Client: The target is a polyketide cyclase from Vagococcus, and the sequence may be one domain of it.
Target sequence: MKRQSIYQEILNFNVEEIWNIVINQEETSWRSDLIRTEILSEHTFKEYSVLGAKTTFKITKIMENQYYAFDMESSFFKGYWYGEFIQLGDQSTKIIFFEKIYFRNPLVYLMSFFKLHLKEIQKKYVEDLKKSLTNQKKELK
The starting binder is an antibody Fv, a paired heavy-chain and light-chain variable region.
Starting design: VH: QVQLLESGAVLARPGTSVKISCKASGFTDDRSDTHWVKQRPGQGLEWIGGNEPFVGTAMYDPKFQGRVTITADTSTSTVFMELSSLRSEDTAVYYCARVDRAHFAYWGQGTLVTVSS VL: DIQMTQSPSSLSASVGDRVTITCKASQDVNDVLSWYQQKPEKAPKSLIYYADSLADGVPSRFSGSGSGTDYTLTISSLQPEDFATYYCLQSSVDPYTFGGGTKVEIK

Modelled complex:
Amino acid sequence: MKRQSIYQEILNFNVEEIWNIVINQEETSWRSDLIRTEILSEHTFKEYSVLGAKTTFKITKIMENQYYAFDMESSFFKGYWYGEFIQLGDQSTKIIFFEKIYFRNPLVYLMSFFKLHLKEIQKKYVEDLKKSLTNQKKELK
Amino acid sequence: QVQLLESGAVLARPGTSVKISCKASGFTDDRSDTHWVKQRPGQGLEWIGGNEPFVGTAMYDPKFQGRVTITADTSTSTVFMELSSLRSEDTAVYYCARVDRAHFAYWGQGTLVTVSS
Amino acid sequence: DIQMTQSPSSLSASVGDRVTITCKASQDVNDVLSWYQQKPEKAPKSLIYYADSLADGVPSRFSGSGSGTDYTLTISSLQPEDFATYYCLQSSVDPYTFGGGTKVEIK
């Protein structure tokens, strides 16, 4: 019982600027879907969503400015995510974010087709990311 | 260089089993799914099932459930497909394919299995 | 199981023609749809992933579009090397299902 989703976009920002926001799990206030993030260890963190979900993340791979991956686990699902960061120019970066979710319960799986829009969740993440990038540029004046 | 290399062609009798392999080389991660696709002569592509490293199990199209077994050996980066109780309609080319970005990004060269009496 | 209806089953066209191939799913596949090209006696090759994204090394004359249940592969200017059979695949929901294929013949 699984679902998968890809989101990709060309962002008008430098790859390092994007990377530095995405990789930093100590500062996640830019995320509109989170109440807070808790660092559990060097490679493990936990997110508390505004919808009440608690998800534990374990980082599985980091290739600076290129590739970031983690496993995800909650009471309702487990899965993995990865992000590719492809520099196209000084202020042009292609992001490709993939996730795959395995539901623990057949009823939760069926309900996910009506209540969980994985692509929209990733789109919201990227919208929040772009807002944060835009605000950072204004502050560097 | 990434590639998927399948085992050689097989001639088999009805009622027997065949096990074919798909060896991955040049890939930097071991988390990608490997699937099997059947193509009968002059026919279209048909999904059989796949190996899912993240959960450590395989999944199958119900049409093949009970006759097909997909396994993996991570130490050799090899995925296997075994098809039992062979019938004439099992004569086909069998492709392995590796998933990237939710699609079959890489394909093996195909293994011809011929079932004849 | 999701049924994938691919049309046409075959077509003939001249070099330079615009070619359109469609796949219709029996239910929403959430853009988790890919397109493949297969030449005689060769393995399939990925063209398009996630409905509209060009796979690595694929010429820009290939494009994908659609959403929900209706998806389209377009070749903007057919070339001699595009003589092949084309397949769509939904991988949104298990079991994965291919379309029936479209054979493109160069006139």
What does the site look like?

Consultant: It is mostly strand surface, with one helix residue, Lys119, at its edge. Lysines are plentiful (Lys2, Lys61, Lys78, Lys94, Lys100), broken up by the acids Asp71 and Glu84, the aromatics Tyr67, Tyr80, Tyr82, Phe98 and Tyr102, and the greasy Ile6, Ile86 and Ile96. Residues are numbered sequentially along each chain. Every structure and binding verdict here comes from computation, not from experiment.

Client: The first trial is heavy-chain p.Arg101Glu, in CDR-H3. The arginine forms a salt bridge with target Glu84. What happens?

Consultant: Predicted affinity is lower, so the starting design stays the reference. The new glutamate sits close to target Glu84, acid facing acid. The likely reason is that an attraction gives way to repulsion.

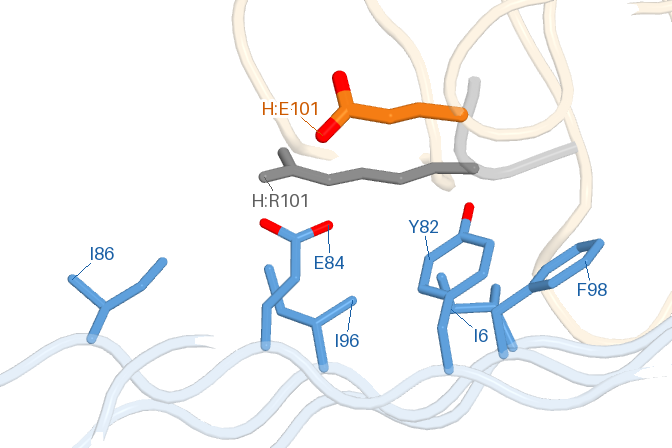
Heavy-chain p.Arg101Glu near target Tyr82 and Glu84, with the old side chain gray, the new one orange and the target's residues blue. Here and below, any dashes link polar atoms that lie close in one sampled model; the text follows the consensus of the predictions, so the two can differ.

Client: The next trial is heavy-chain p.Phe54Leu/light-chain p.Tyr49Asp. Phe54, in CDR-H2, lies across target Asp71, Lys78, Gly79, Tyr80 and Tyr102. Tyr49 is a framework residue without a lasting target contact.

Consultant: The pair scores far below the reference, which is kept. Leu54 reaches only target Gly79 and Tyr102, and Asp49 still contacts nothing. Nearby, heavy-chain Glu52 loses its salt bridge to target Lys100. Leucine's smaller, non-aromatic side chain probably covers less surface, but the trial cannot separate the two substitutions.

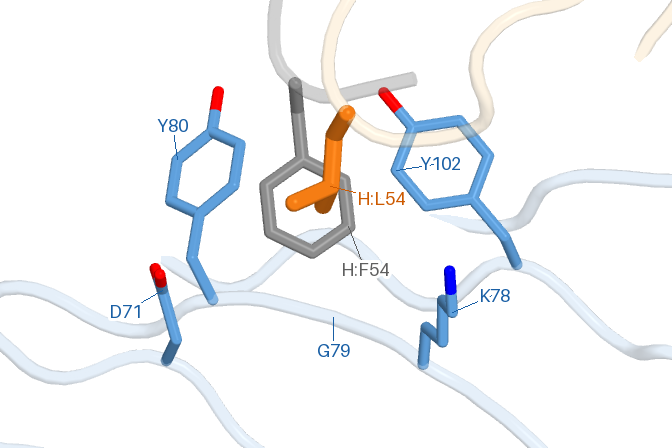
Heavy-chain p.Phe54Leu beside target Asp71, Lys78, Gly79, Tyr80 and Tyr102.

Client: Now light-chain p.Ser92His, in CDR-L3. The serine only grazes target Lys2.

Consultant: This one comes out ahead in the prediction and becomes the reference. His92 hydrogen-bonds to target Arg3 and to the backbone of target Gln4, and a backbone-to-backbone hydrogen bond also links it to Gln4. The plausible reason is reach: histidine is larger than serine and still polar.

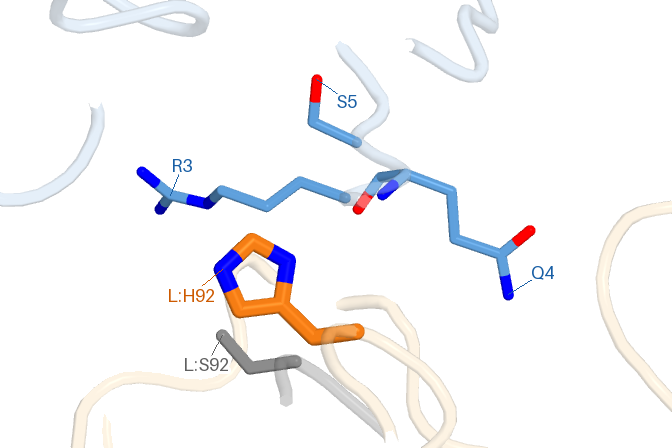
Light-chain p.Ser92His beside target Arg3, Gln4 and Ser5.

Client: Back to CDR-H3 with heavy-chain p.Arg101Pro. In this reference the arginine both rests against target Glu84 and forms a salt bridge with it.

Consultant: Predicted binding is much weaker, and the reference stands. Pro101 touches target Tyr82 instead. Several light-chain contacts also go, including those of Asn30 and Val32 with target Ser5. Proline has no charge to offer Glu84, which probably accounts for part of the drop.

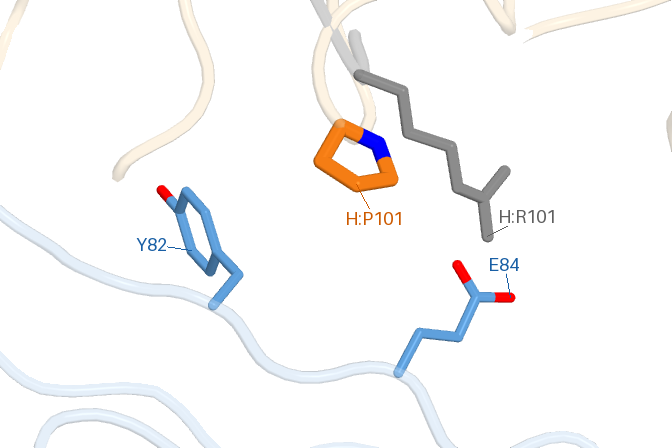
Heavy-chain p.Arg101Pro beside target Tyr82 and Glu84.

Client: The following trial is heavy-chain p.Phe54Gln/light-chain p.Asp28Asn. Phe54 still covers target Asp71, Lys78, Gly79, Tyr80 and Tyr102. Asp28, in CDR-L1, has no stable contact.

Consultant: It lands far behind in the prediction, leaving the reference unchanged. Gln54 keeps only target Tyr80, and Asn28 is as idle as the aspartate was. Light-chain His92 also loses its hydrogen bond to target Arg3. A polar side chain probably replaces the phenylalanine ring poorly, though the substitutions were not tested apart.

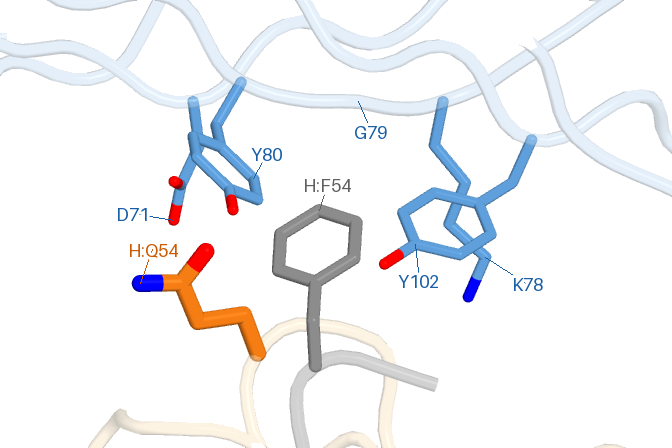
Heavy-chain p.Phe54Gln beside target Asp71, Lys78, Gly79, Tyr80 and Tyr102.

Client: What about heavy-chain p.Val55Leu/light-chain p.Tyr50Arg? Val55, in CDR-H2, rests on target Tyr102. Tyr50, in CDR-L2, lies against target Ile6, Ile96 and Phe98, with a side-chain hydrogen bond to Tyr82 and a backbone one to Gln8.

Consultant: Predicted affinity is essentially unchanged, and the reference is retained. Leu55 still meets target Tyr102. Arg50 now contacts target Ile6, Tyr7 and Gln8 but comes near Lys119, another positive charge. Meanwhile heavy-chain Arg101 gains contacts with target Ile6 and Tyr82. Gains and losses may simply offset each other.

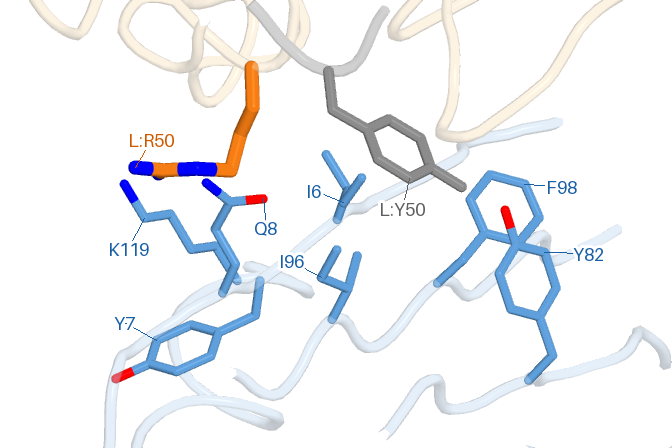
Light-chain p.Tyr50Arg beside target Ile6, Gln8, Tyr82, Phe98 and Lys119.

Client: Next, light-chain p.Val32Ile/p.Asp52Thr. Val32, in CDR-L1, sits against target Gln4 and Ser5. Asp52, in CDR-L2, hydrogen-bonds to target Gln8 and forms a salt bridge with target Lys94.

Consultant: The double substitution scores above the reference and replaces it. Ile32 keeps both neighbors and adds target Ile6, while Thr52 makes only slight contact with Gln8 and Lys94. Elsewhere, light-chain Asn30 gains a hydrogen bond to the backbone of target Ile6, and Asp94 a salt bridge to Lys2, but His92 loses its hydrogen bond to Arg3. The extra greasy bulk of isoleucine may help, although its share cannot be isolated from that of Thr52.

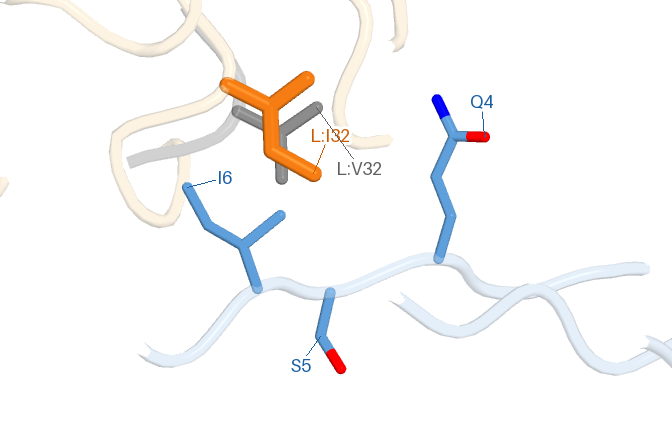
Light-chain p.Val32Ile beside target Gln4, Ser5 and Ile6.

Client: Then light-chain p.Asp31Tyr, also in CDR-L1. The aspartate lies against target Ile6.

Consultant: The prediction barely separates the two, so the reference remains. Tyr31 has only light contact with target Ile6 and Gln8, and neighboring Asn30 moves off target Ser5. The larger aromatic side chain apparently finds little to hold here.

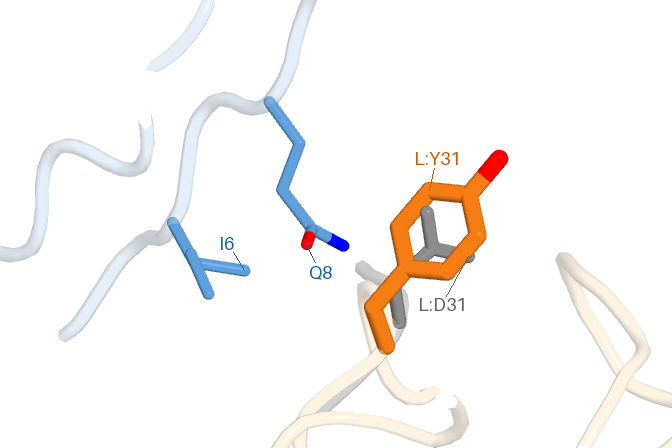
Light-chain p.Asp31Tyr beside target Ile6 and Gln8.

Client: Heavy-chain p.Phe54Glu comes next, alone. The phenylalanine has the same five target neighbors as before: Asp71, Lys78, Gly79, Tyr80 and Tyr102.

Consultant: Predicted binding is far weaker, and the reference holds. Glu54 touches target Tyr80 and Tyr102, and its backbone hydrogen-bonds to Lys78. With no partner substitution, the drop belongs to this exchange. A charged side chain is probably a poor substitute for an aromatic one against this surface.

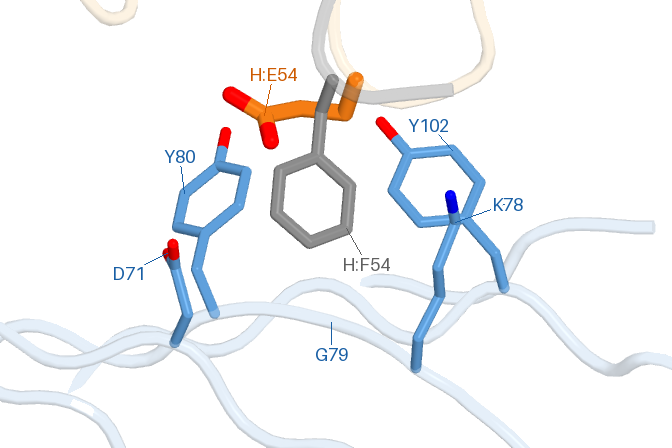
Heavy-chain p.Phe54Glu beside target Asp71, Lys78, Gly79, Tyr80 and Tyr102.

Client: Consider heavy-chain p.Phe54Leu/p.Arg101Phe. Phe54 covers that same patch, and Arg101 holds target Glu84 through contact and a salt bridge.

Consultant: The pair comes out behind in the prediction, so the reference is kept. Leu54 retains target Lys78, Gly79, Tyr80 and Tyr102, losing only Asp71, and its backbone hydrogen-bonds to Lys78. Phe101 lies against target Tyr67, Tyr82 and Glu84. Contacts are still numerous, so the lost charge pairing with Glu84 may matter, but the blame cannot be divided.

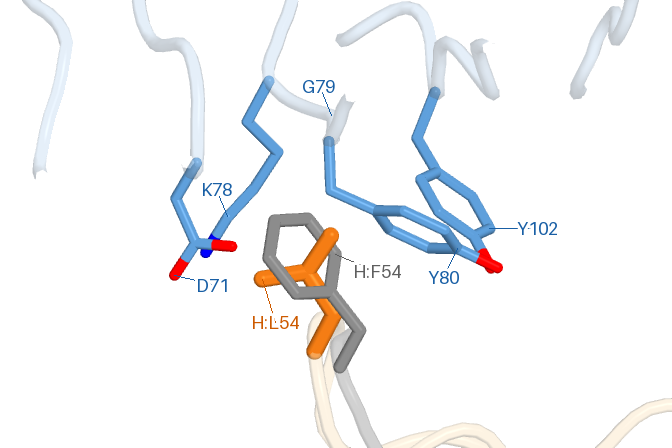
Heavy-chain p.Phe54Leu beside target Asp71, Lys78, Gly79, Tyr80 and Tyr102.

Client: Now heavy-chain p.Asp33Asn/p.Val55Pro. Asp33, in CDR-H1, forms a salt bridge with target Lys100, and Val55 rests on target Tyr102.

Consultant: Predicted affinity is lower, and the reference stays in place. Asn33 merely brushes target Tyr80, while Pro55 has no dependable contact. Heavy-chain Glu52 also loses its packing against target Lys2. Asparagine is neutral and cannot pair with Lys100 by charge, a likely cost, though Pro55 may contribute too.

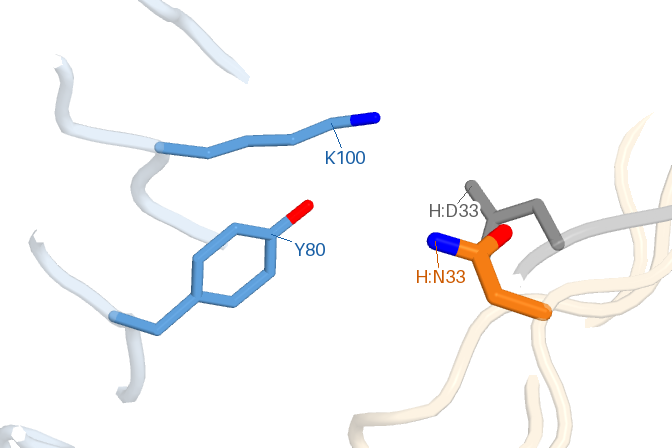
Heavy-chain p.Asp33Asn beside target Tyr80 and Lys100.

Client: The next pair is heavy-chain p.Arg31His/p.Arg101Phe. Arg31, in CDR-H1, forms a salt bridge with target Asp71, and Arg101 forms one with target Glu84.

Consultant: It scores below the reference, which is not replaced. His31 hydrogen-bonds to target Asp71 and also touches Tyr80. Phe101 contacts target Tyr82, Glu84, Ile96 and Phe98, with a backbone hydrogen bond to Tyr82. New contacts do not make up the difference, perhaps because the full charge of Arg101 is gone; the trial does not say which substitution costs more.

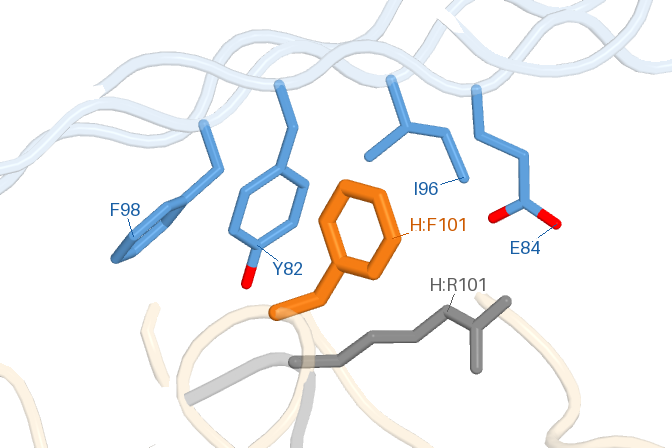
Heavy-chain p.Arg101Phe beside target Tyr82, Glu84, Ile96 and Phe98.

Client: What of heavy-chain p.Phe54Ser/p.Val55Ile? Phe54 spans its usual five target residues, from Asp71 to Tyr102, and Val55 rests on target Tyr102.

Consultant: Predicted binding is much weaker, so nothing is carried forward. Ser54 reaches only target Tyr80. Ile55 shifts from Tyr102 to Tyr80, with a backbone hydrogen bond to Lys78. Light-chain Asp94 also loses its salt bridge to target Lys2. Serine is probably too small to fill the phenylalanine's place, but Ile55 shares the trial.

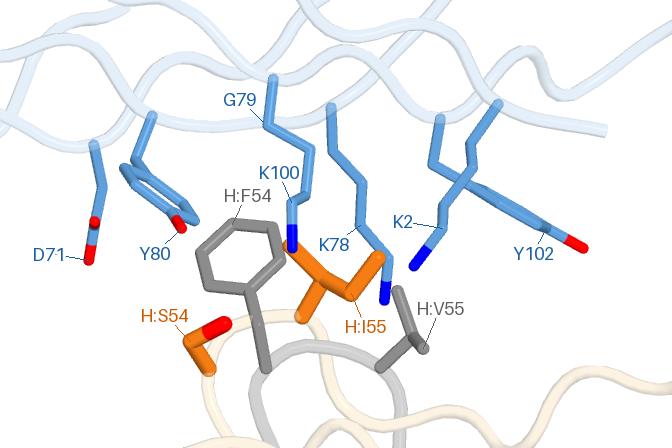
Heavy-chain p.Phe54Ser/p.Val55Ile beside target Lys78, Tyr80 and Tyr102.

Client: And heavy-chain p.Arg31Asn/p.Phe54Ser? Arg31 has its salt bridge with target Asp71, and Phe54 its broad contact with the neighboring surface.

Consultant: The prediction puts it far behind, and the reference survives. Neither Asn31 nor Ser54 keeps a firm hold on the target, and heavy-chain Glu52 loses its packing against Lys2 and Tyr102. Losing a charge and an aromatic side chain together plausibly explains the size of the drop, without showing each one's share.

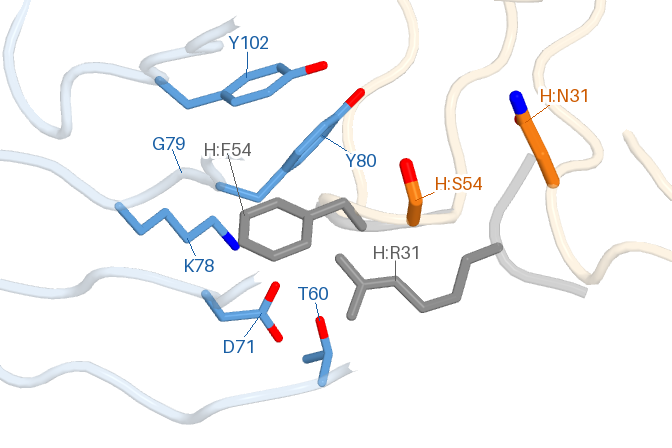
Heavy-chain p.Arg31Asn/p.Phe54Ser beside target Asp71, Lys78, Tyr80 and Tyr102.

Client: Next is heavy-chain p.Ala102Pro/p.Phe104Thr, in CDR-H3. Ala102 lightly meets target Gln4 and Phe98; Phe104 has no settled contact.

Consultant: Predicted affinity is higher, and this design becomes the reference. Pro102 lies against target Tyr67 and Glu84, while Thr104 stays out of contact. Heavy-chain Arg101 swaps its salt bridge with Glu84 for contact with target Tyr67 and Tyr82, and heavy-chain Thr28 gains a hydrogen bond to Lys61. Proline's larger nonpolar surface may help, but the two substitutions were not separated.

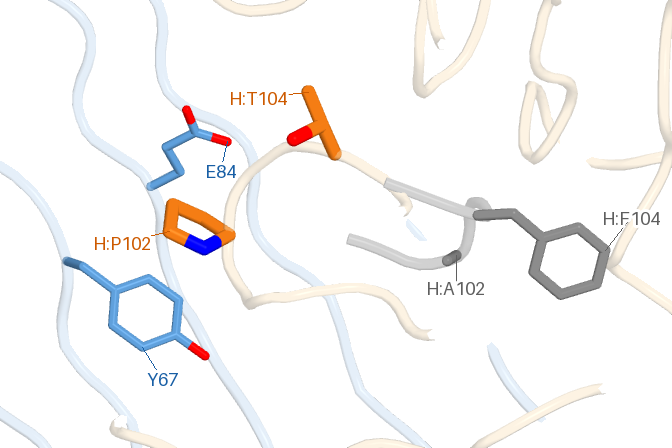
Heavy-chain p.Ala102Pro/p.Phe104Thr beside target Tyr67 and Glu84, with the old binder laid onto the new pose.

Client: Then light-chain p.Asp31Thr. The aspartate has only faint contact with target Ile6 and Gln8.

Consultant: The scores are level, so the reference does not change. Thr31 hydrogen-bonds to target Gln8, yet the prediction shows no clear benefit. The contacts do not explain why.

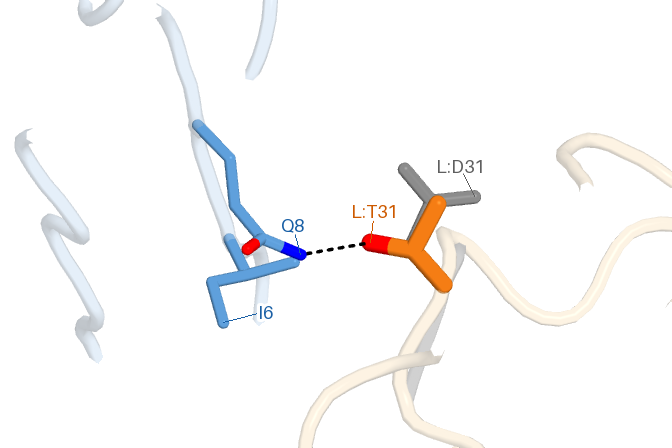
Light-chain p.Asp31Thr beside target Ile6 and Gln8.

Client: Which design is best overall?

Consultant: The one carrying light-chain p.Ser92His/p.Val32Ile/p.Asp52Thr and heavy-chain p.Ala102Pro/p.Phe104Thr. Its predicted affinity is far higher than that of the starting design.
Final design: VH: QVQLLESGAVLARPGTSVKISCKASGFTDDRSDTHWVKQRPGQGLEWIGGNEPFVGTAMYDPKFQGRVTITADTSTSTVFMELSSLRSEDTAVYYCARVDRPHTAYWGQGTLVTVSS VL: DIQMTQSPSSLSASVGDRVTITCKASQDVNDILSWYQQKPEKAPKSLIYYATSLADGVPSRFSGSGSGTDYTLTISSLQPEDFATYYCLQSHVDPYTFGGGTKVEIK

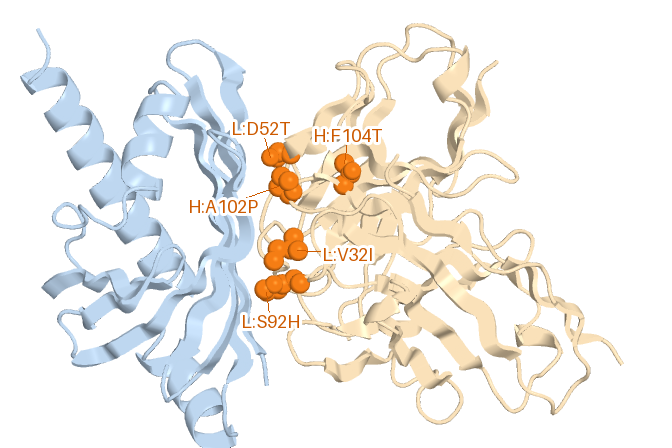
The whole final complex, target pale blue and binder pale orange, with the side chains that differ from the start as orange spheres.

Client: What does this target want from a binder?

Consultant: The predictions favor a large aromatic at heavy-chain position 54, lying over target Asp71, Lys78, Gly79, Tyr80 and Tyr102. Glutamate alone there is far worse, and leucine, glutamine and serine all fall behind in combinations. Around it, charges should complement the target: heavy-chain Arg31 faces Asp71, while Asp33 and Glu52 face the lysines. Positions 31 and 33 were changed only in pairs, and Glu52 never was, so that advice is softer.

Arginine is favored at heavy-chain position 101, since glutamate and proline each lose on their own. Its salt bridge with Glu84 is not indispensable, however: in the final design it rests on Tyr67 and Tyr82 instead. Proline at 102 looks useful, with Thr104 alongside it.

On the light chain, histidine at 92 is the clearest gain, a polar side chain near Gln4. Isoleucine at 32 suits the surface around Gln4 and Ile6, with the doubt that Thr52 came with it. Position 31 tolerates aspartate, tyrosine or threonine, so it offers little leverage.

Avoid an acid beside Glu84, and avoid small, polar or charged replacements for Phe54. New contacts alone are no guarantee of stronger predicted binding.